# A nanobody against a YdeI/OmpD-associated protein, one mutation at a time

Our target was a bacterial protein of the YdeI/OmpD-associated family, or possibly one domain of it.

Target sequence: MASTNRRDKNGRLKRKPVEMTPDIKQALESAGLRADFDHRPPHQRNEYVAWVTRADHPDIRAKRLNQMLDELGKGGLYMRADDPASRK

Starting nanobody: QLQLVESGGGLVQAGGSMRLSCAASGTISNLIMGWHRQAPGKQRELVARIISDYTGYDDSVKGRFTISRDNTKNTVYLQMNSLKVEDTAVYYCAALEVTGGGGVHINDYWGQGTQVTVSS

Computed backbone of the complex, before any changes:
């Protein structure tokens, strides 16, 4: 099935899905934004998780997590850019 | 430790209106605030949330309920109009705080709840 194919047509690794960490999951569920997150396209979901988890310091990680929650709450935003598909 | 205290609940006739208040013991301007409700025998459900100045509502209350906040009074409100018997529940105020000091912390704060009873 396509779910196990992790390479593109050139043999290069596709971008791996990044597993949701407990803090992101808790934040989404506590904020009531899990459905908003799940309705984002897979590439946005993966990038949010990757972006939060690659933060080097807890202060930066918390800031990124808060930005994600804010964008999901507002709708119409993705990484500070317009995202018409998620407009409320 | 942020403390939340709900008030304004009581008995109201169907079709009526009621305003709930949630007084916070500290600053709420940077928090995600929300109202949840739990009817007898049901799971607690999110009714409304406010993040920055953006609001979101459960479909069952859209157009009837309005969440707002006054950051200078550290108070969140739920204006409930056109009440139905189905709105009968305990209503809880909640706050979500995400901090990074000493590690990432997701802090949930809850009030004790206020009963809203809508009679036919």

Nothing here was measured at the bench: all structures and effects on binding were computed predictions.

## The CDR3 loop and CDR2

We began in the nanobody's CDR3 loop with G to R at position 100, counting straight along the chain instead of by an antibody scheme. The glycine only brushed the target's P58, D59 and A62.

This mutation was predicted to be very harmful relative to the baseline, meaning the best design so far. The nanobody could no longer be placed reliably on the target. Perhaps a long side chain had no room here, or the loop needed the flexibility of a small residue.

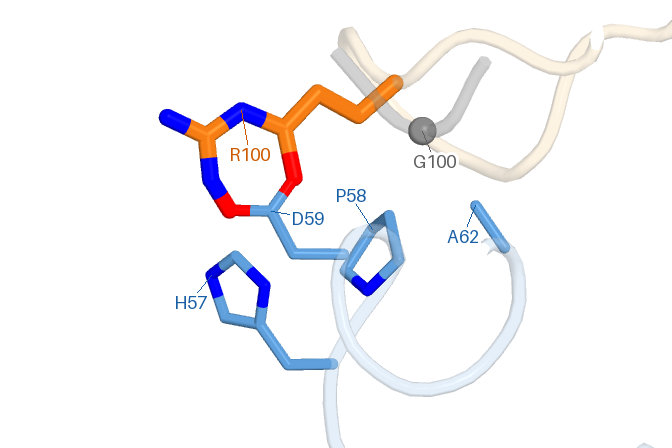
G to R at position 100, with the old residue in gray, the new one in orange, and target residues H57, P58, D59 and A62 in blue. Here and below, any dashes link polar atoms that lie close in one sampled model; the description keeps to bonds found in a majority of the models.

The next mutant changed the same lightly touching glycine, G to A at position 100. It was predicted to be harmless but no improvement, so the baseline stood. Alanine's methyl group rested against the target's P58 and D59, while the nanobody's V98 lost its backbone hydrogen bond to target N66. Gain and loss may simply have cancelled.

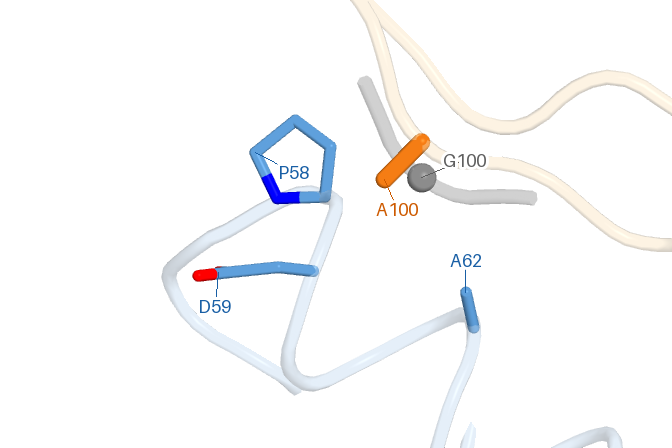
G to A at position 100, beside target residues P58, D59 and A62.

Over in CDR2 came Y to R at position 54, where the tyrosine had lain against the target's K74. This mutant underperformed in silico and was dropped.

The arginine itself looked comfortable, touching target K74 and D70 and forming a salt bridge with the latter. The nanobody's R49 also gained packing and a hydrogen bond to the backbone of target G73. But R49 lost its salt bridge to target D36, and the nanobody's I32 came away from target A31. The new charge pair seemingly came with a shift in pose that cost more than it returned.

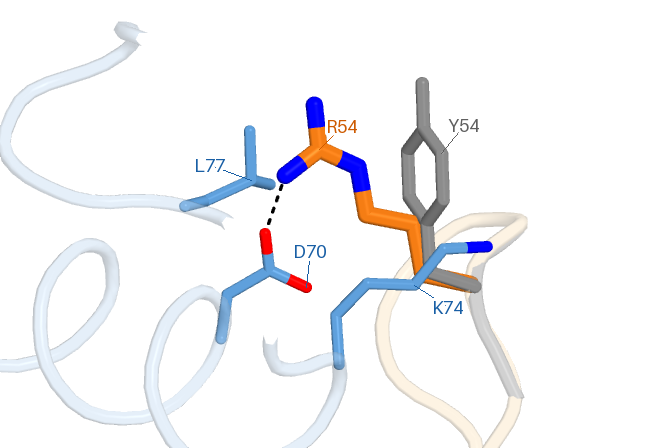
Y to R at position 54, with the earlier nanobody overlaid on the new pose, near target residues D70, K74 and L77.

Back in CDR3, we had V to L at position 98. Valine sat against A62, L65 and N66 on a target helix and made a backbone hydrogen bond to N66. The swap was expected to reduce affinity sharply, and it left no trustworthy pose to inspect. Both residues are hydrophobic, so shape was the likely issue: leucine branches one carbon farther from the backbone and puts its bulk in a different place.

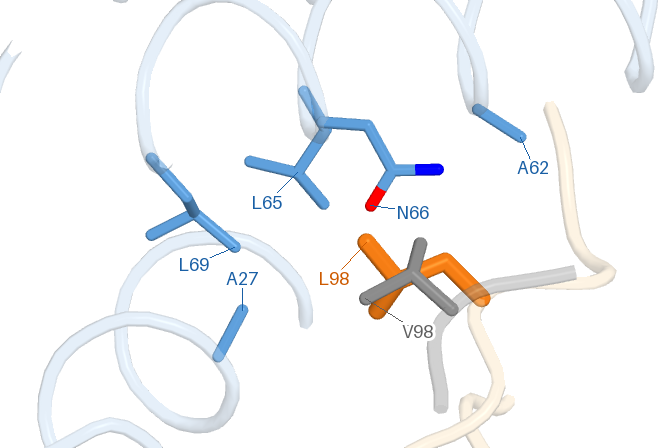
V to L at position 98, among target residues A27, A62, L65, N66 and L69.

Then came G to Y at position 100, again replacing the glycine that grazed the target's P58, D59 and A62. In silico, the mutant underperformed badly, with no dependable binding arrangement. Since alanine had been tolerated while arginine and tyrosine had not, size looked a better explanation than charge.

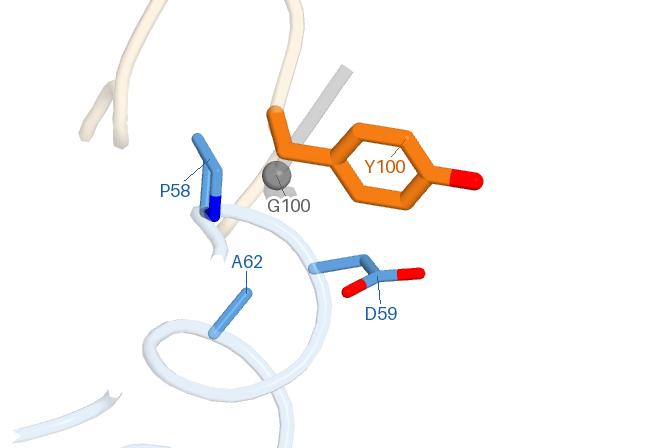
G to Y at position 100, with target residues P58, D59 and A62.

## CDR1 and the base of CDR2

In CDR1, the mutation was I to Y at position 32. Isoleucine made hydrophobic contact with the target's A31 and L69. Affinity was expected to stay about the same, and the baseline kept its isoleucine.

Tyrosine preserved those contacts and added hydrogen bonds to target D70 and N66, including the N66 backbone. Why no benefit? The contacts did not say, although polar groups must give up bonds to water before pairing with each other, and that trade can come out even.

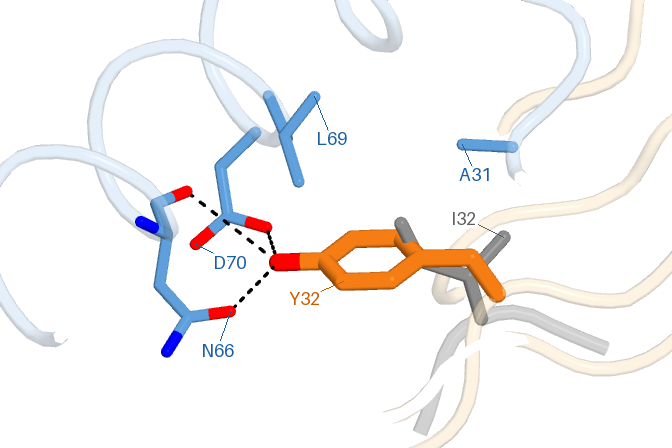
I to Y at position 32, near target residues A31, N66, L69 and D70.

Next was R to D at position 49. The arginine leaned on the target's L33 and formed a salt bridge with its D36, but also sat near the like charge of its K88. Reversing the charge was predicted to be severely harmful, and no convincing complex emerged. Aspartate probably set a negative charge against D36 and was too short to cover L33, outweighing any relief near K88.

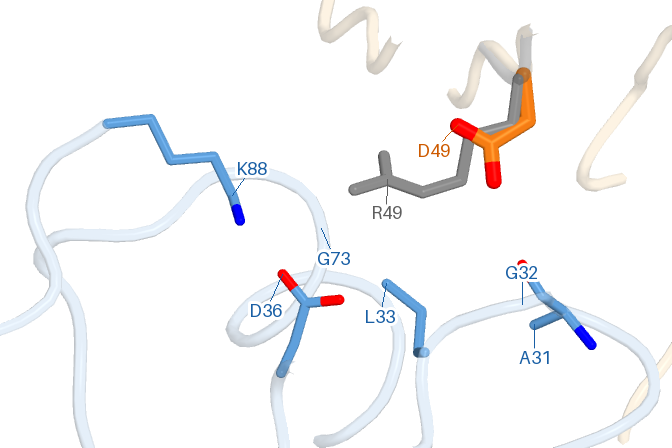
R to D at position 49, overlaid on the earlier pose, with target residues including L33, D36, G73 and K88.

## Along CDR3

With G to T at position 103, we returned to the loop, at a glycine that just skimmed the target's P58. The mutant ran level with the baseline in silico and was not kept. Threonine also only skimmed P58, and although the nanobody's G101 gained a backbone hydrogen bond to target D59, that brought no evident advantage. This side chain probably lay mostly outside the interface.

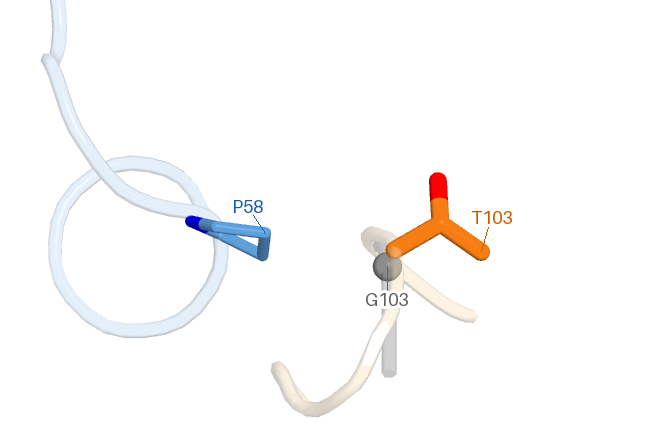
G to T at position 103, next to target residue P58.

What about V to H at position 98, the valine seated on the target's A62, L65 and N66? A large reduction in affinity was expected, and the pose became uncertain. A flat, polar ring presumably made a poor substitute for a compact hydrocarbon against alanine and leucine.

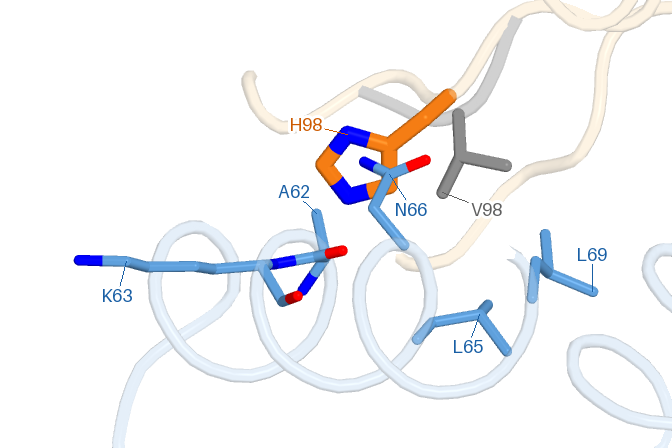
V to H at position 98, overlaid on the earlier pose, with target residues A62, K63, L65, N66 and L69.

That valine, with the same helix contacts, was then changed another way: V to K at position 98. This mutant underperformed by a wide margin in silico, again without a credible pose. Lysine would probably have had to bury its charge against a largely nonpolar surface, and its length may have added to the trouble.

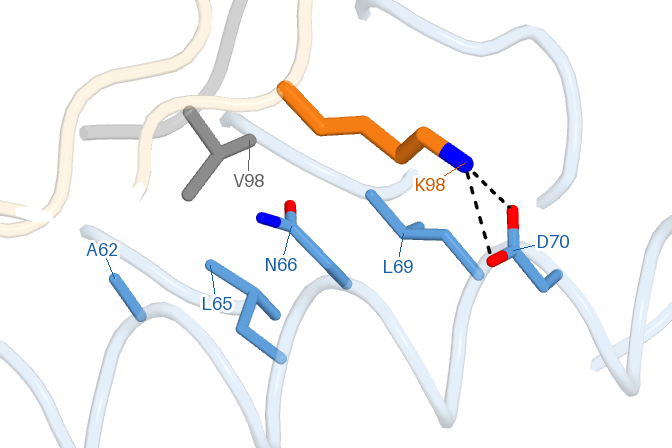
V to K at position 98, among target residues A62, L65, N66, L69 and D70.

Farther along came I to E at position 106. Isoleucine lay across D23, Q26 and A27 on another target helix, with a backbone hydrogen bond to Q26. Glutamate was predicted to be highly harmful, and the nanobody's position could not be pinned down. The likely cost was a loss of hydrophobic packing together with a negative charge beside D23. Our baseline was still the starting sequence.

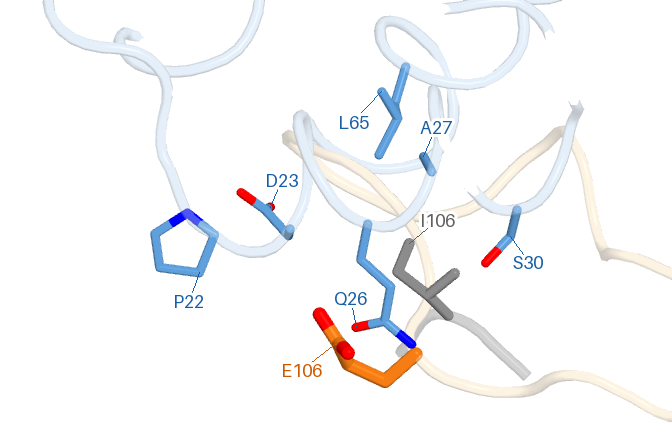
I to E at position 106, overlaid on the earlier pose, with target residues including D23, Q26, A27 and S30.

## Facing the target helix from A62 to K74

The next mutation, in CDR2, was S to R at position 52. Serine had only marginal contact with the target's D70. This change was expected to enhance affinity, and the mutant became the baseline.

Arginine formed a salt bridge with D70, apparently spanning a gap that serine could not. Arginine at position 54 had reached the same aspartate, but it had replaced a packed tyrosine and disturbed other contacts. At position 52, there seemed to be little to give up.

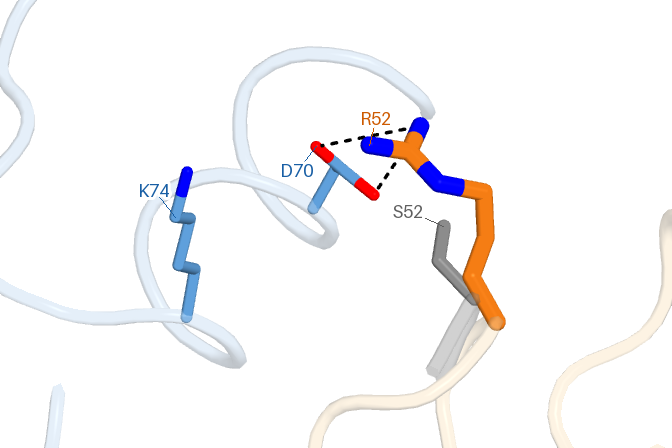
S to R at position 52, with target residues D70 and K74.

With R52 in place, we had V to I at position 98, replacing the valine that rested on the target's A62, L65 and N66. The mutant outperformed the baseline in silico and took its place.

Isoleucine kept the packing against A62 and L65 and the backbone hydrogen bond to N66, though it no longer packed against N66. Contacts alone therefore did not explain the gain. Like valine, and unlike leucine, histidine or lysine, isoleucine branches at its first side-chain carbon, so it may have preserved the fit while burying a little more hydrocarbon. The comparison was imperfect, since the other substitutions had been made without R52.

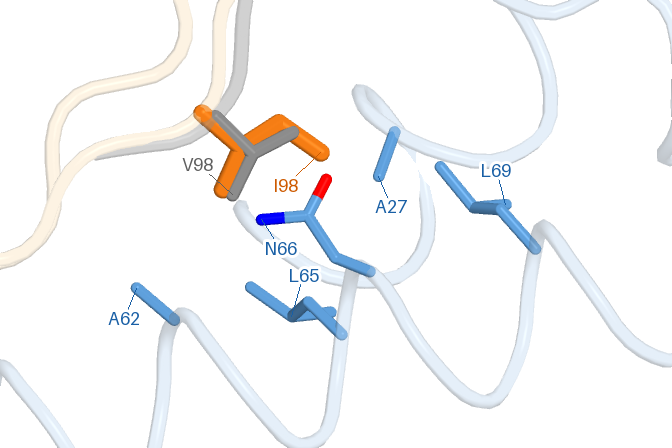
V to I at position 98, among target residues A27, A62, L65, N66 and L69.

## The tip of CDR3

On the baseline carrying R52 and I98 came T to V at position 99, where threonine hardly reached the target's A62. The mutation was predicted to be neutral, and threonine stayed. Valine made the same faint contact, and the backbone hydrogen bond from the nanobody's G101 to target D59 appeared again. Exchanging a hydroxyl for a methyl probably mattered little at such a loosely engaged position.

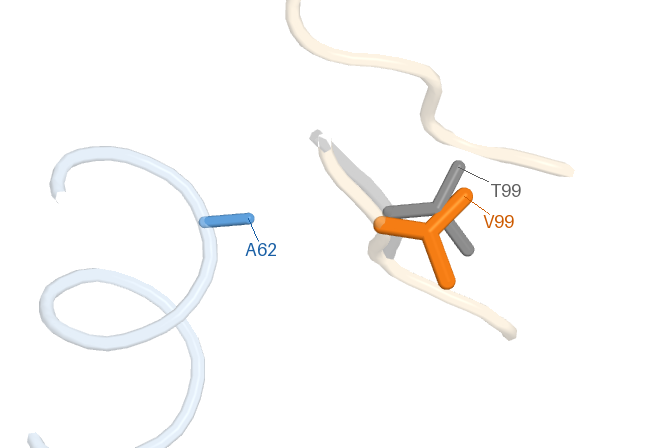
T to V at position 99, beside target residue A62.

Nearby, G to R at position 102 replaced a glycine with no lasting contact with the target. It was predicted to be helpful, and R102 joined R52 and I98 in the baseline.

The arginine only grazed target P58, while the nanobody's G101 gained its backbone hydrogen bond to target D59. That bond had also appeared in neutral mutants, so it was unlikely to be the whole story. Arginine may have steadied the glycine-rich loop or felt a longer-range attraction to D59, but the contacts left this open.

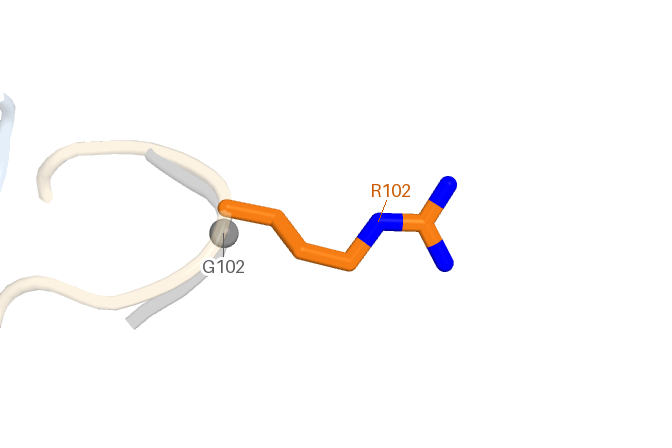
G to R at position 102, with no target residue near enough to be drawn.

Next door was G to Q at position 103, at the glycine lightly touching the target's P58. No real change in affinity was expected, so the baseline held. Glutamine touched P58 just as lightly, suggesting that, like threonine before it, it found little to engage.

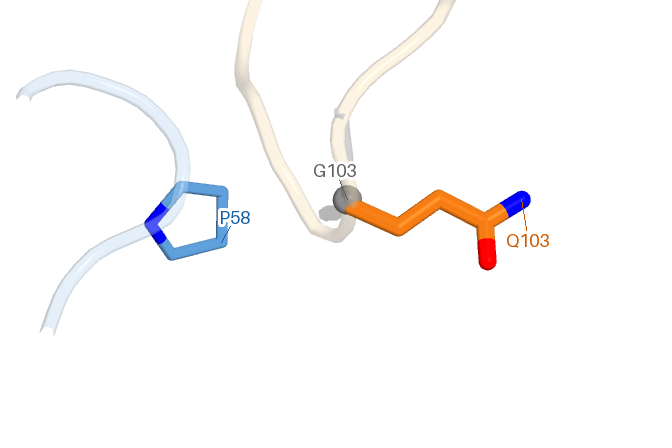
G to Q at position 103, next to target residue P58.

## The interface as a whole

The best design carried S to R at position 52, V to I at position 98, and G to R at position 102. It far outperformed the starting nanobody in silico, and its interface was predicted with confidence.

Final nanobody: QLQLVESGGGLVQAGGSMRLSCAASGTISNLIMGWHRQAPGKQRELVARIIRDYTGYDDSVKGRFTISRDNTKNTVYLQMNSLKVEDTAVYYCAALEITGGRGVHINDYWGQGTQVTVSS

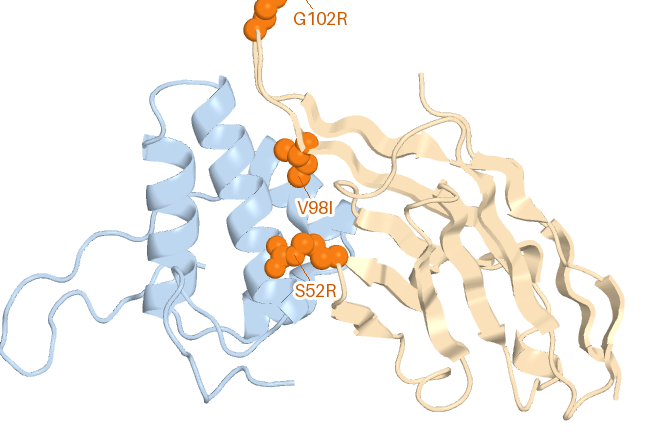
The final complex, with the target in pale blue, the nanobody in pale orange, and side chains that differ from the start as orange spheres.

So what did this target want? The predictions favored a hydrophobic grip by CDR3. Position 98 suited a side chain branched close to the backbone, preferably isoleucine, against target A62 and L65, and position 106 suited isoleucine across target D23, Q26 and A27. Around them, never varied, the nanobody's L96 covered target S30 and A31, V104 met target P58 and R61, D108 hydrogen-bonded to target S30, and framework L46 touched target G32. In CDR1, either isoleucine or tyrosine served at position 32.

In CDR2, the predictions favored arginine at 52 to pair with target D70, tyrosine at 54 against target G73 and K74, and arginine at 49. In the final model, R49 still rested on target L33 but no longer bridged to D36, so that salt bridge appeared dispensable. At the CDR3 tip, they favored a small residue at 100 and arginine at 102, and were indifferent to the changes tried at 99 and 103.

They argued against bulk at 100, against leucine, histidine or lysine at 98, against arginine at 54, and against acidic side chains at 49 and 106, both near target aspartates. Above all, they favored adding to the interface where the existing fit could be preserved.